Side-chain replacements in a minibinder against a plasmid stabilization protein

The target, a plasmid stabilization protein from the DPANN group (possibly a single domain of it): MKKKPERINRVIFAEPSLKKAFEDLEKGKYEDKQLAEFLKRAIRDLKENPLCGIKIPSKLWPKEYIKKYEITNLRKYDLPDGWRLIYTIEGNELEIISILIEWFNHKDYDRKFKY

The starting minibinder, 94 residues long: MTVFETLDRLTSAIVEPAESEKLRMSARQYADELRRLLERAARGGVNPSEDEQRAARKAIRMLKVILTDAGGAELAELYTDEIKRFLREHGFDA

The predicted pose of the binder on its target:
């Protein structure tokens, strides 16, 4: 049987500060821990399918993401309670990496991604 | 320390503690591409193409996020900043 390389899906944080923010949520009060659980579910889903989020059209990409992260795609994963997790997908023939950029509540998302 | 030694240290910081062979191979693949681009930059001559500049930025970004995720955020910043500085000095928009 011809064995082709199995590509794996990995999820990582774009910045150390984002990883720290996630860790702080895990240690926070009830609402923080709830958001951390939403994010953990999203991370599991992204490890199974990086395309499970929704494409964000390029006309809406924040200029800072283009400049700082040099994204070629941008996606959102809808979380409960109006939260959204923003990520980009990169990779090679060995692995696909979903790079977590930010998460926003409803108001902050609308402000970042609306006209 | 040369930019090539910096790349070697960046790569080793990912590869040595890694427990996943695919992670090691993926990191080496980015590092190999970046090494070729650094050698190209060091030779000078024709300006880098858009594709070459994109490849360099991608390899640097991927090595940085991989090492950061592994707990080496300070080293990731240090090594990638040095590599970017070298590339900018040699005509890349890194």
């Amino acid at each position: 049987m011809k064995k082709k390389p199995e590509r794996i899906n990995r999820v990582i944080f774009a910045e150390p500060s984002l990883k720290k923010a996630f860790e702080d949520l895990e240690k926070g009060k009830y609402e923080d821990k709830q958001l951390a659980e939403f994010l953990k579910r999203a991370i599991r889903d992204l490890k199974e399918n990086p395309l499970c989020g929704i494409k964000i059209p390029s006309k809406l990409w924040p200029k800072e993401y283009i400049k700082k992260y040099e994204i070629t795609n941008l996606r959102k994963y809808d979380l409960p309670d109006g939260w959204r997790l923003i990520y980009t997908i990169e990779g090679n023939e060995l692995e696909i990496i979903s790079i977590l950029i930010e998460w926003f509540n409803h108001k902050d998302y609308d402000r970042k991604f609306k006209y | 320390m040369t930019v090539f030694e910096t790349l070697d240290r960046l790569t080793s910081a990912i590869v040595e503690p890694a427990e996943s062979e695919k992670l090691r191979m993926s990191a080496r693949q980015y590092a190999d591409e970046l090494r070729r681009l650094l050698e190209r930059a060091a030779r000078g001559g024709v300006n880098p193409s858009e594709d070459e500049q994109r490849a360099a930025r991608k390899a640097i970004r991927m090595l940085k996020v991989i090492l950061t995720d592994a707990g080496g955020a300070e080293l990731a910043e240090l090594y990638t900043d040095e590599i970017k500085r070298f590339l900018r000095e040699h005509g890349f928009d890194a």

The site lay largely on the target's strands, where hydrophobic I8, I12, I97 and I99 mixed with polar N92 and charged R10, E90 and E95. Target loops added residues such as E70 and L94, and helices supplied P16, K68 and Y69. All structures and binding outcomes here were computed, not measured.

Each trial modified the baseline, the best design up to that point. The first baseline was the starting binder, which could not be placed reliably on the target.

1. With K58L in binder helix 3, the design was predicted to underperform the baseline. The replacement traded a positive charge for a hydrophobic branch, but neither version docked clearly enough to show why that mattered.

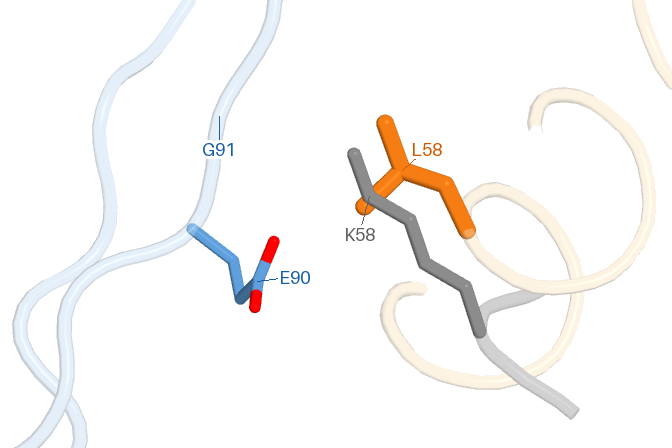
K58L near target E90 and G91, with the old side chain gray, the new one orange and target residues blue. In every panel, a dashed line is a polar contact in that particular model; only those that persist from model to model count as bonds in the text.

2. When M62R was made in helix 3, predicted recognition of the target deteriorated. A flexible, nonpolar side chain became a charged one, and the binder's placement stayed uncertain.

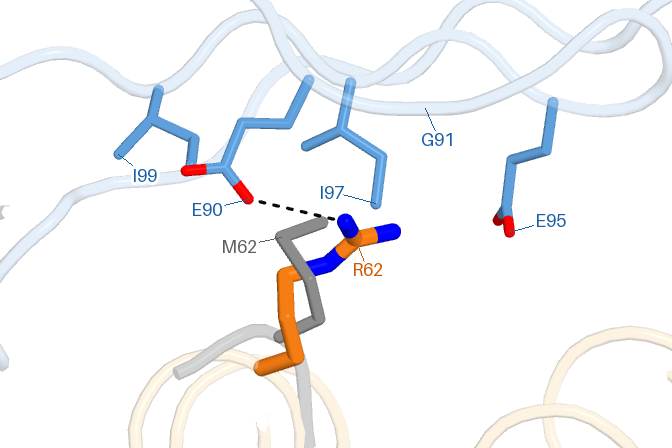
M62R with target E90, E95, I97 and I99.

3. Under M25L, in helix 2, the modelled interface became neither appreciably stronger nor weaker. Methionine and leucine are similarly sized and hydrophobic, which may explain the tie, though no contacts could be assigned. The baseline kept M25.

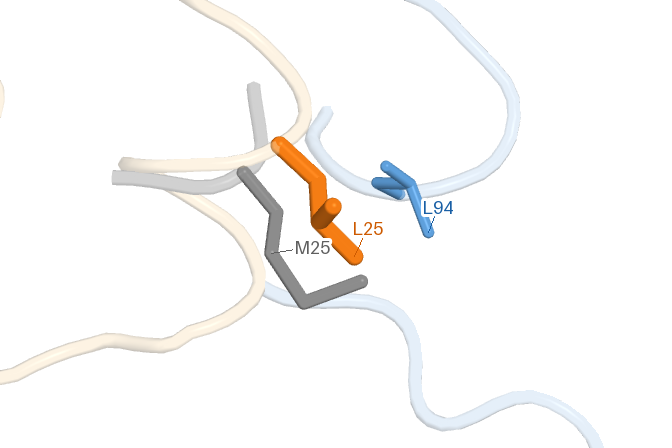
M25L with target L94.

4. With K58S in place, the binder again fell behind the baseline in the prediction. Small, polar serine shared leucine's lack of charge, hinting that lysine's charge or reach was useful, but there was no dependable geometry to confirm it.

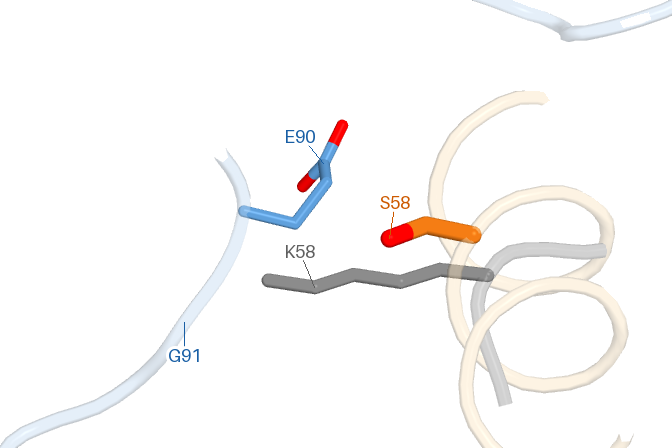
K58S with target E90 and G91.

5. When K22D, S26L and Y30A in helix 2 were combined with K58Y in helix 3, computed recognition declined. The set made the binder more negative and moved bulky groups around. With docking unresolved, no single replacement could be blamed.

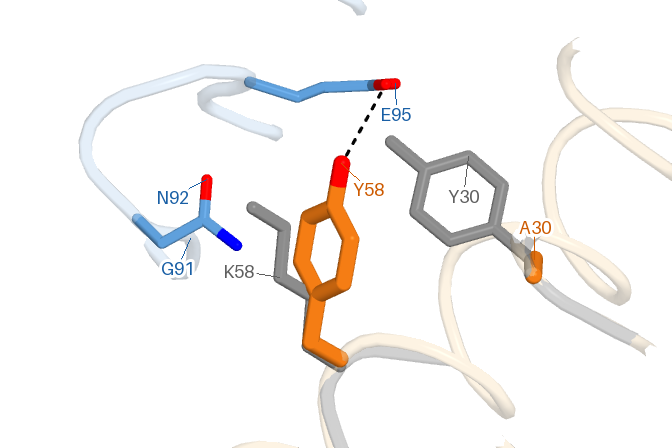
K58Y and Y30A with target G91, N92 and E95, the old binder overlaid on the new pose.

6. Under T68V, in helix 3, the predicted interface weakened. Valine keeps threonine's shape while exchanging its hydroxyl for a methyl group. No trustworthy contacts explained the cost.

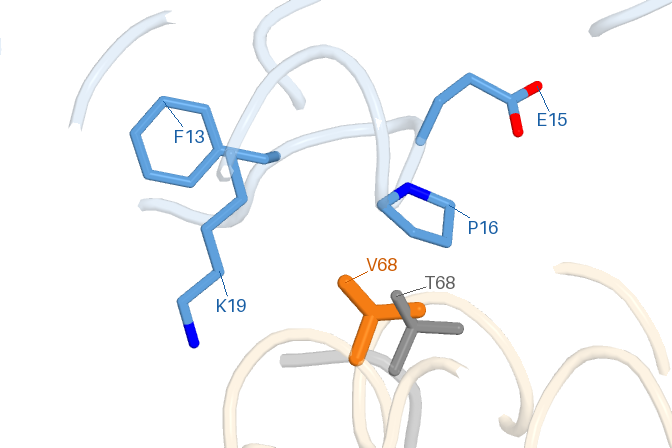
T68V with target F13, E15, P16 and K19.

7. With R61D in helix 3, the binder was expected to do worse than the baseline. A long, positive side chain became short and negative, and the uncertain placement left open which property counted.

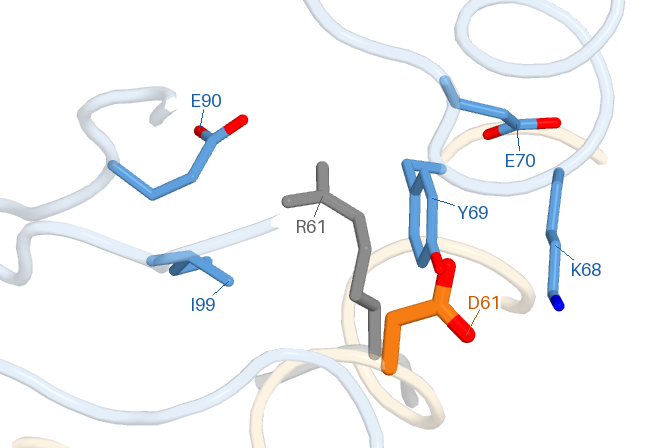
R61D with target Y69, E70 and E90.

8. When S26K was made in helix 2, modelled recognition deteriorated. Lysine needs more room than serine and adds a charge, but its partners could not be identified. The starting design remained the baseline.

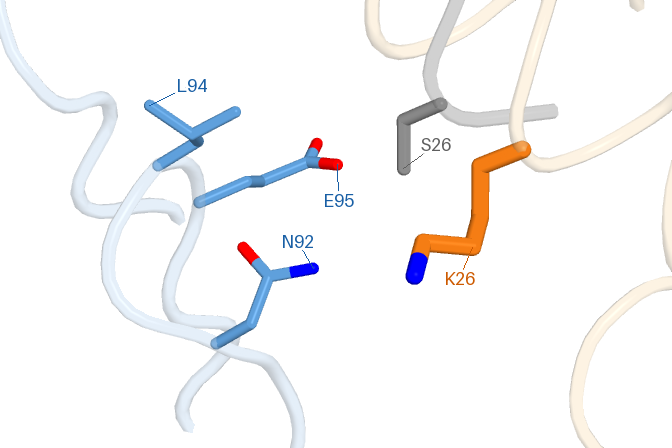
S26K with target N92, L94 and E95.

9. Under I66R, in helix 3, the predicted interface became stronger. The binder now took a defined position, with R66 forming a salt bridge to target E95, something isoleucine cannot do. The arginine also sat near the target's positive R10, so the attraction apparently outweighed any repulsion. This variant became the baseline.

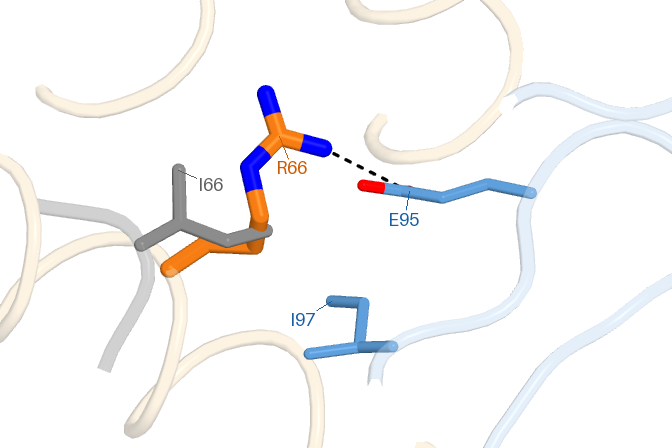
I66R with target E95 and I97.

10. With D69T in helix 3, the binder was predicted to trail the baseline. Aspartate had rested against target I12 and formed a salt bridge with target R10, whereas threonine kept only the I12 contact. Losing the charge pair was the likely cost, although binder Q29 also left target L94.

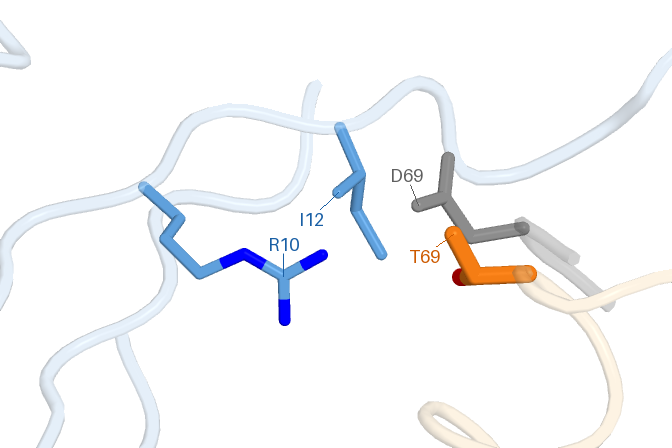
D69T with target R10 and I12.

11. When K22D was made alone, computed recognition worsened. From helix 2, lysine had hydrogen-bonded to the backbone of target E6 and lain against target I8 and L94. Aspartate touched only I8, which binder L23 no longer reached. The replacement was probably too short, and it lacked lysine's hydrogen-bond donor.

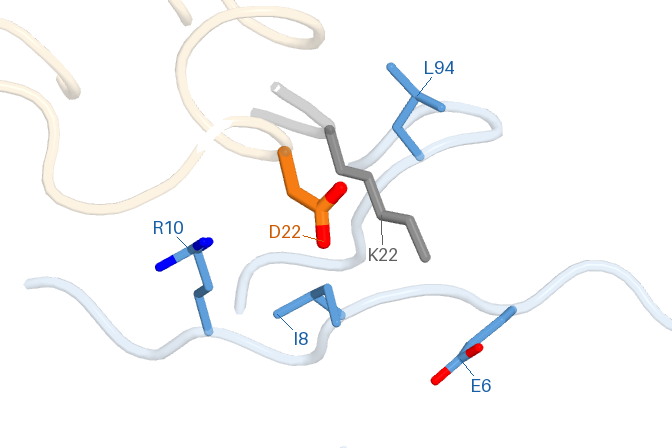
K22D with target E6, I8, R10 and L94.

12. Under Y30N, in helix 2, the modelled interface became far stronger. Tyrosine had leaned on target N92 and hydrogen-bonded to the backbone of target G91, while asparagine bonded directly to N92. The backbone of binder S26 also gained a hydrogen bond to N92. Binder Q29 moved its hydrogen bond from N92 to the backbone of target E93, and its packing from target L94 to N92. The smaller amide seemingly let the helix settle more favorably here, and N30 joined the baseline.

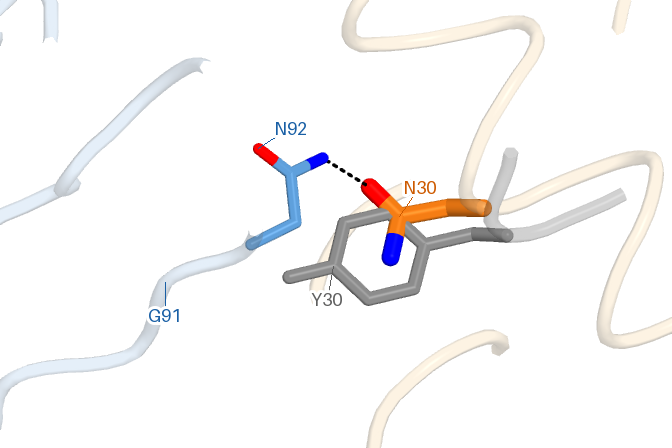
Y30N with target G91 and N92.

13. With N30D in helix 2 and M62L, R66M and D69G in helix 3, the binder fell far below the baseline in the prediction. It no longer docked reliably. In the baseline, N30 had bonded to target N92, M62 had touched target E90, G91 and I97, and R66 and D69 had paired with target E95 and R10, respectively. Removing those charge pairs plausibly hurt, and glycine can destabilize a helix, but the effects were not separable.

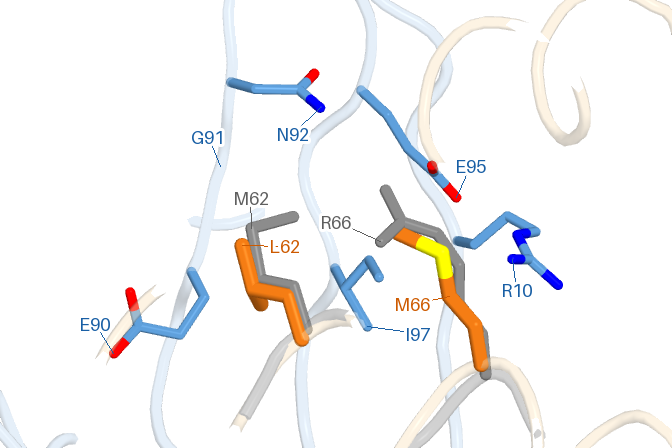
M62L and R66M with target R10, E90, E95 and I97, the variant overlaid on the earlier design's pose.

14. When K22Q and L23Q in helix 2 were made with K58R and V65L in helix 3, predicted recognition improved. Q22 stayed against target I8 and regained the backbone hydrogen bond to target E6, which lysine lacked in this baseline. Q23 kept target R10 but let go of I8. Position 58 exchanged a backbone hydrogen bond with target G91 for a salt bridge to target E90, and the larger L65 reached target A14 as well as I12 and I99. Elsewhere, binder R57 paired with target E70 and binder R61 engaged target Y69, while binder S26 and Q29 gave up their gains from trial 12. Better charge pairing and fuller packing may both have helped. All four replacements were carried forward, with none individually credited.

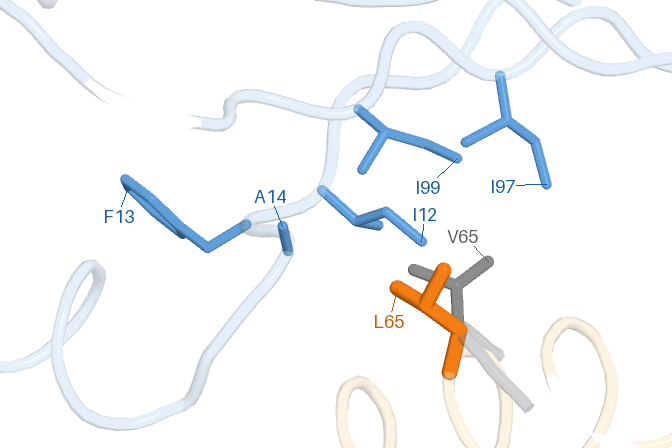
V65L with target I12, A14 and I99.

15. Under M62A, the computed interface weakened. Methionine had stretched from helix 3 to target E90 and I99, while alanine made no lasting contact. The shorter side chain probably left a gap, which a new contact between binder Q22 and target L94 did not offset.

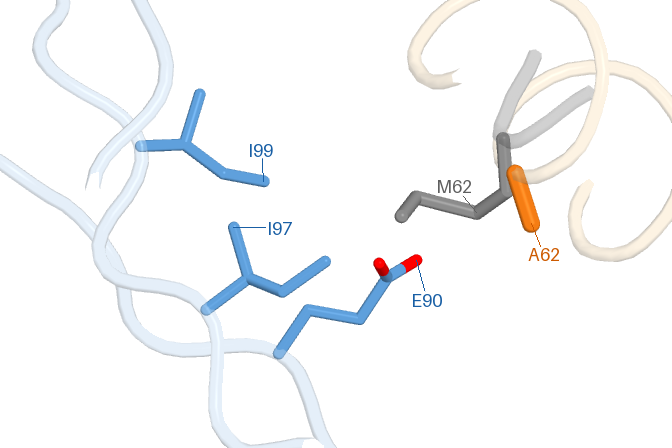
M62A with target E90, I97 and I99.

16. With M25Y in helix 2 and R61K, L65H and R66K in helix 3, the binder was predicted to underperform the baseline. Y25 touched target P5 in addition to L94, and K66 preserved the salt bridge to target E95. K61 left target Y69, bonded to the backbone of target E70 and shifted its salt bridge from E70 to target E90. The more polar H65 kept target I99 but lost I12 and A14. Binder S26 also lost contacts with target N92 and L94, and binder R57 its pairing with E70. Together these losses may have outweighed new packing, such as binder A73 against target P16.

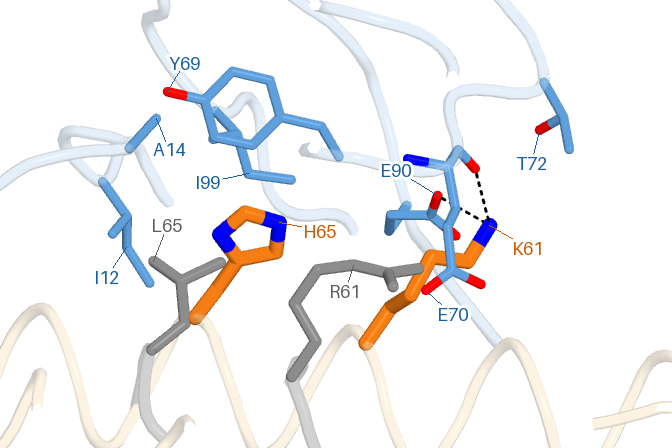
R61K and L65H with target I12, A14, Y69, E70, E90 and I99.

17. When Q23R in helix 2 was combined with R57Y, R61D and R66V in helix 3, modelled recognition deteriorated sharply. The binder's position became uncertain again. Q23 had rested on target R10, where an arginine might be repelled. The helix 3 replacements removed the positive partners of target E70 and E95, a plausible cause, though none was isolated.

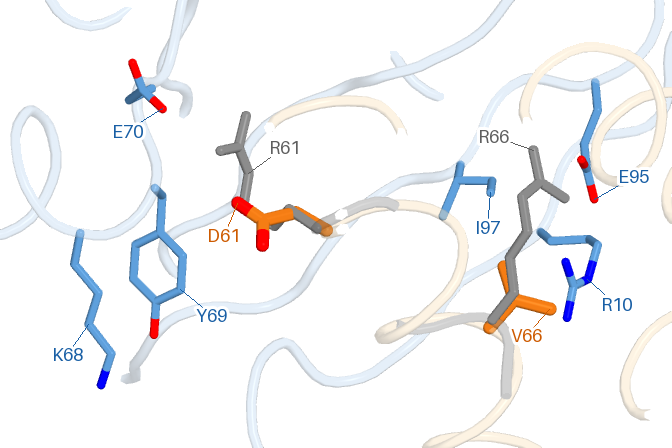
R61D and R66V with target R10, Y69, E70 and E95, the variant overlaid on the earlier design's pose.

18. Under R57E, in helix 3, the predicted interface became far weaker. Arginine had formed a salt bridge with target E70, and glutamate put a negative charge beside that same acid. Turning attraction into repulsion most likely explained the drop.

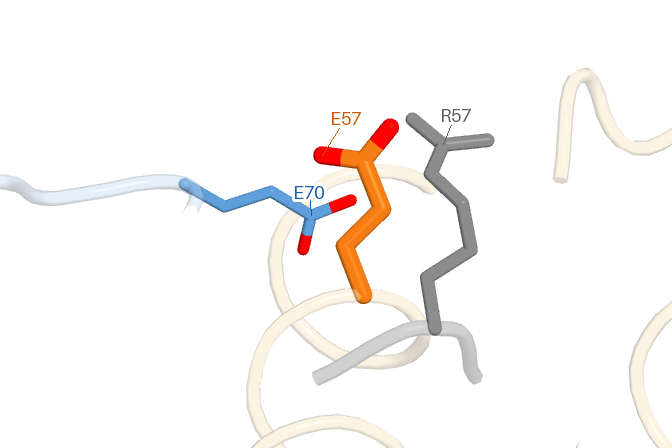
R57E with target E70.

The best design came from trial 14 and was predicted to bind far better than the start. It carried K22Q, L23Q, Y30N, K58R, V65L and I66R.

Its sequence: MTVFETLDRLTSAIVEPAESEQQRMSARQNADELRRLLERAARGGVNPSEDEQRAARRAIRMLKLRLTDAGGAELAELYTDEIKRFLREHGFDA

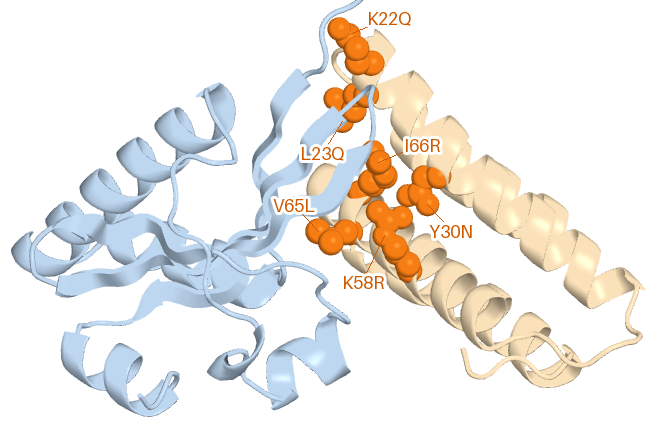
The final complex, with the target pale blue, the binder pale orange and side chains that differ from the start as orange spheres.

For this target, the predictions favored a binder helix 3 that combined matched charges with hydrophobic packing. Arginines at 57 and 61 faced target E70, R58 met target E90, R66 met target E95, and the binder's acidic D69 answered target R10. Among them, binder M62 and L65 supplied sizeable nonpolar side chains against target I99 and its surroundings, while binder T68 rested on target P16.

On helix 2, the predictions favored a compact amide at 30 over tyrosine, a small serine at 26 bonding to target N92 and E95, and a long hydrogen-bond donor at 22 reaching the backbone of target E6. They disfavored acids at binder positions 22, 57 and 61, alanine or arginine at 62, and loss of charge at 58, 66 or 69.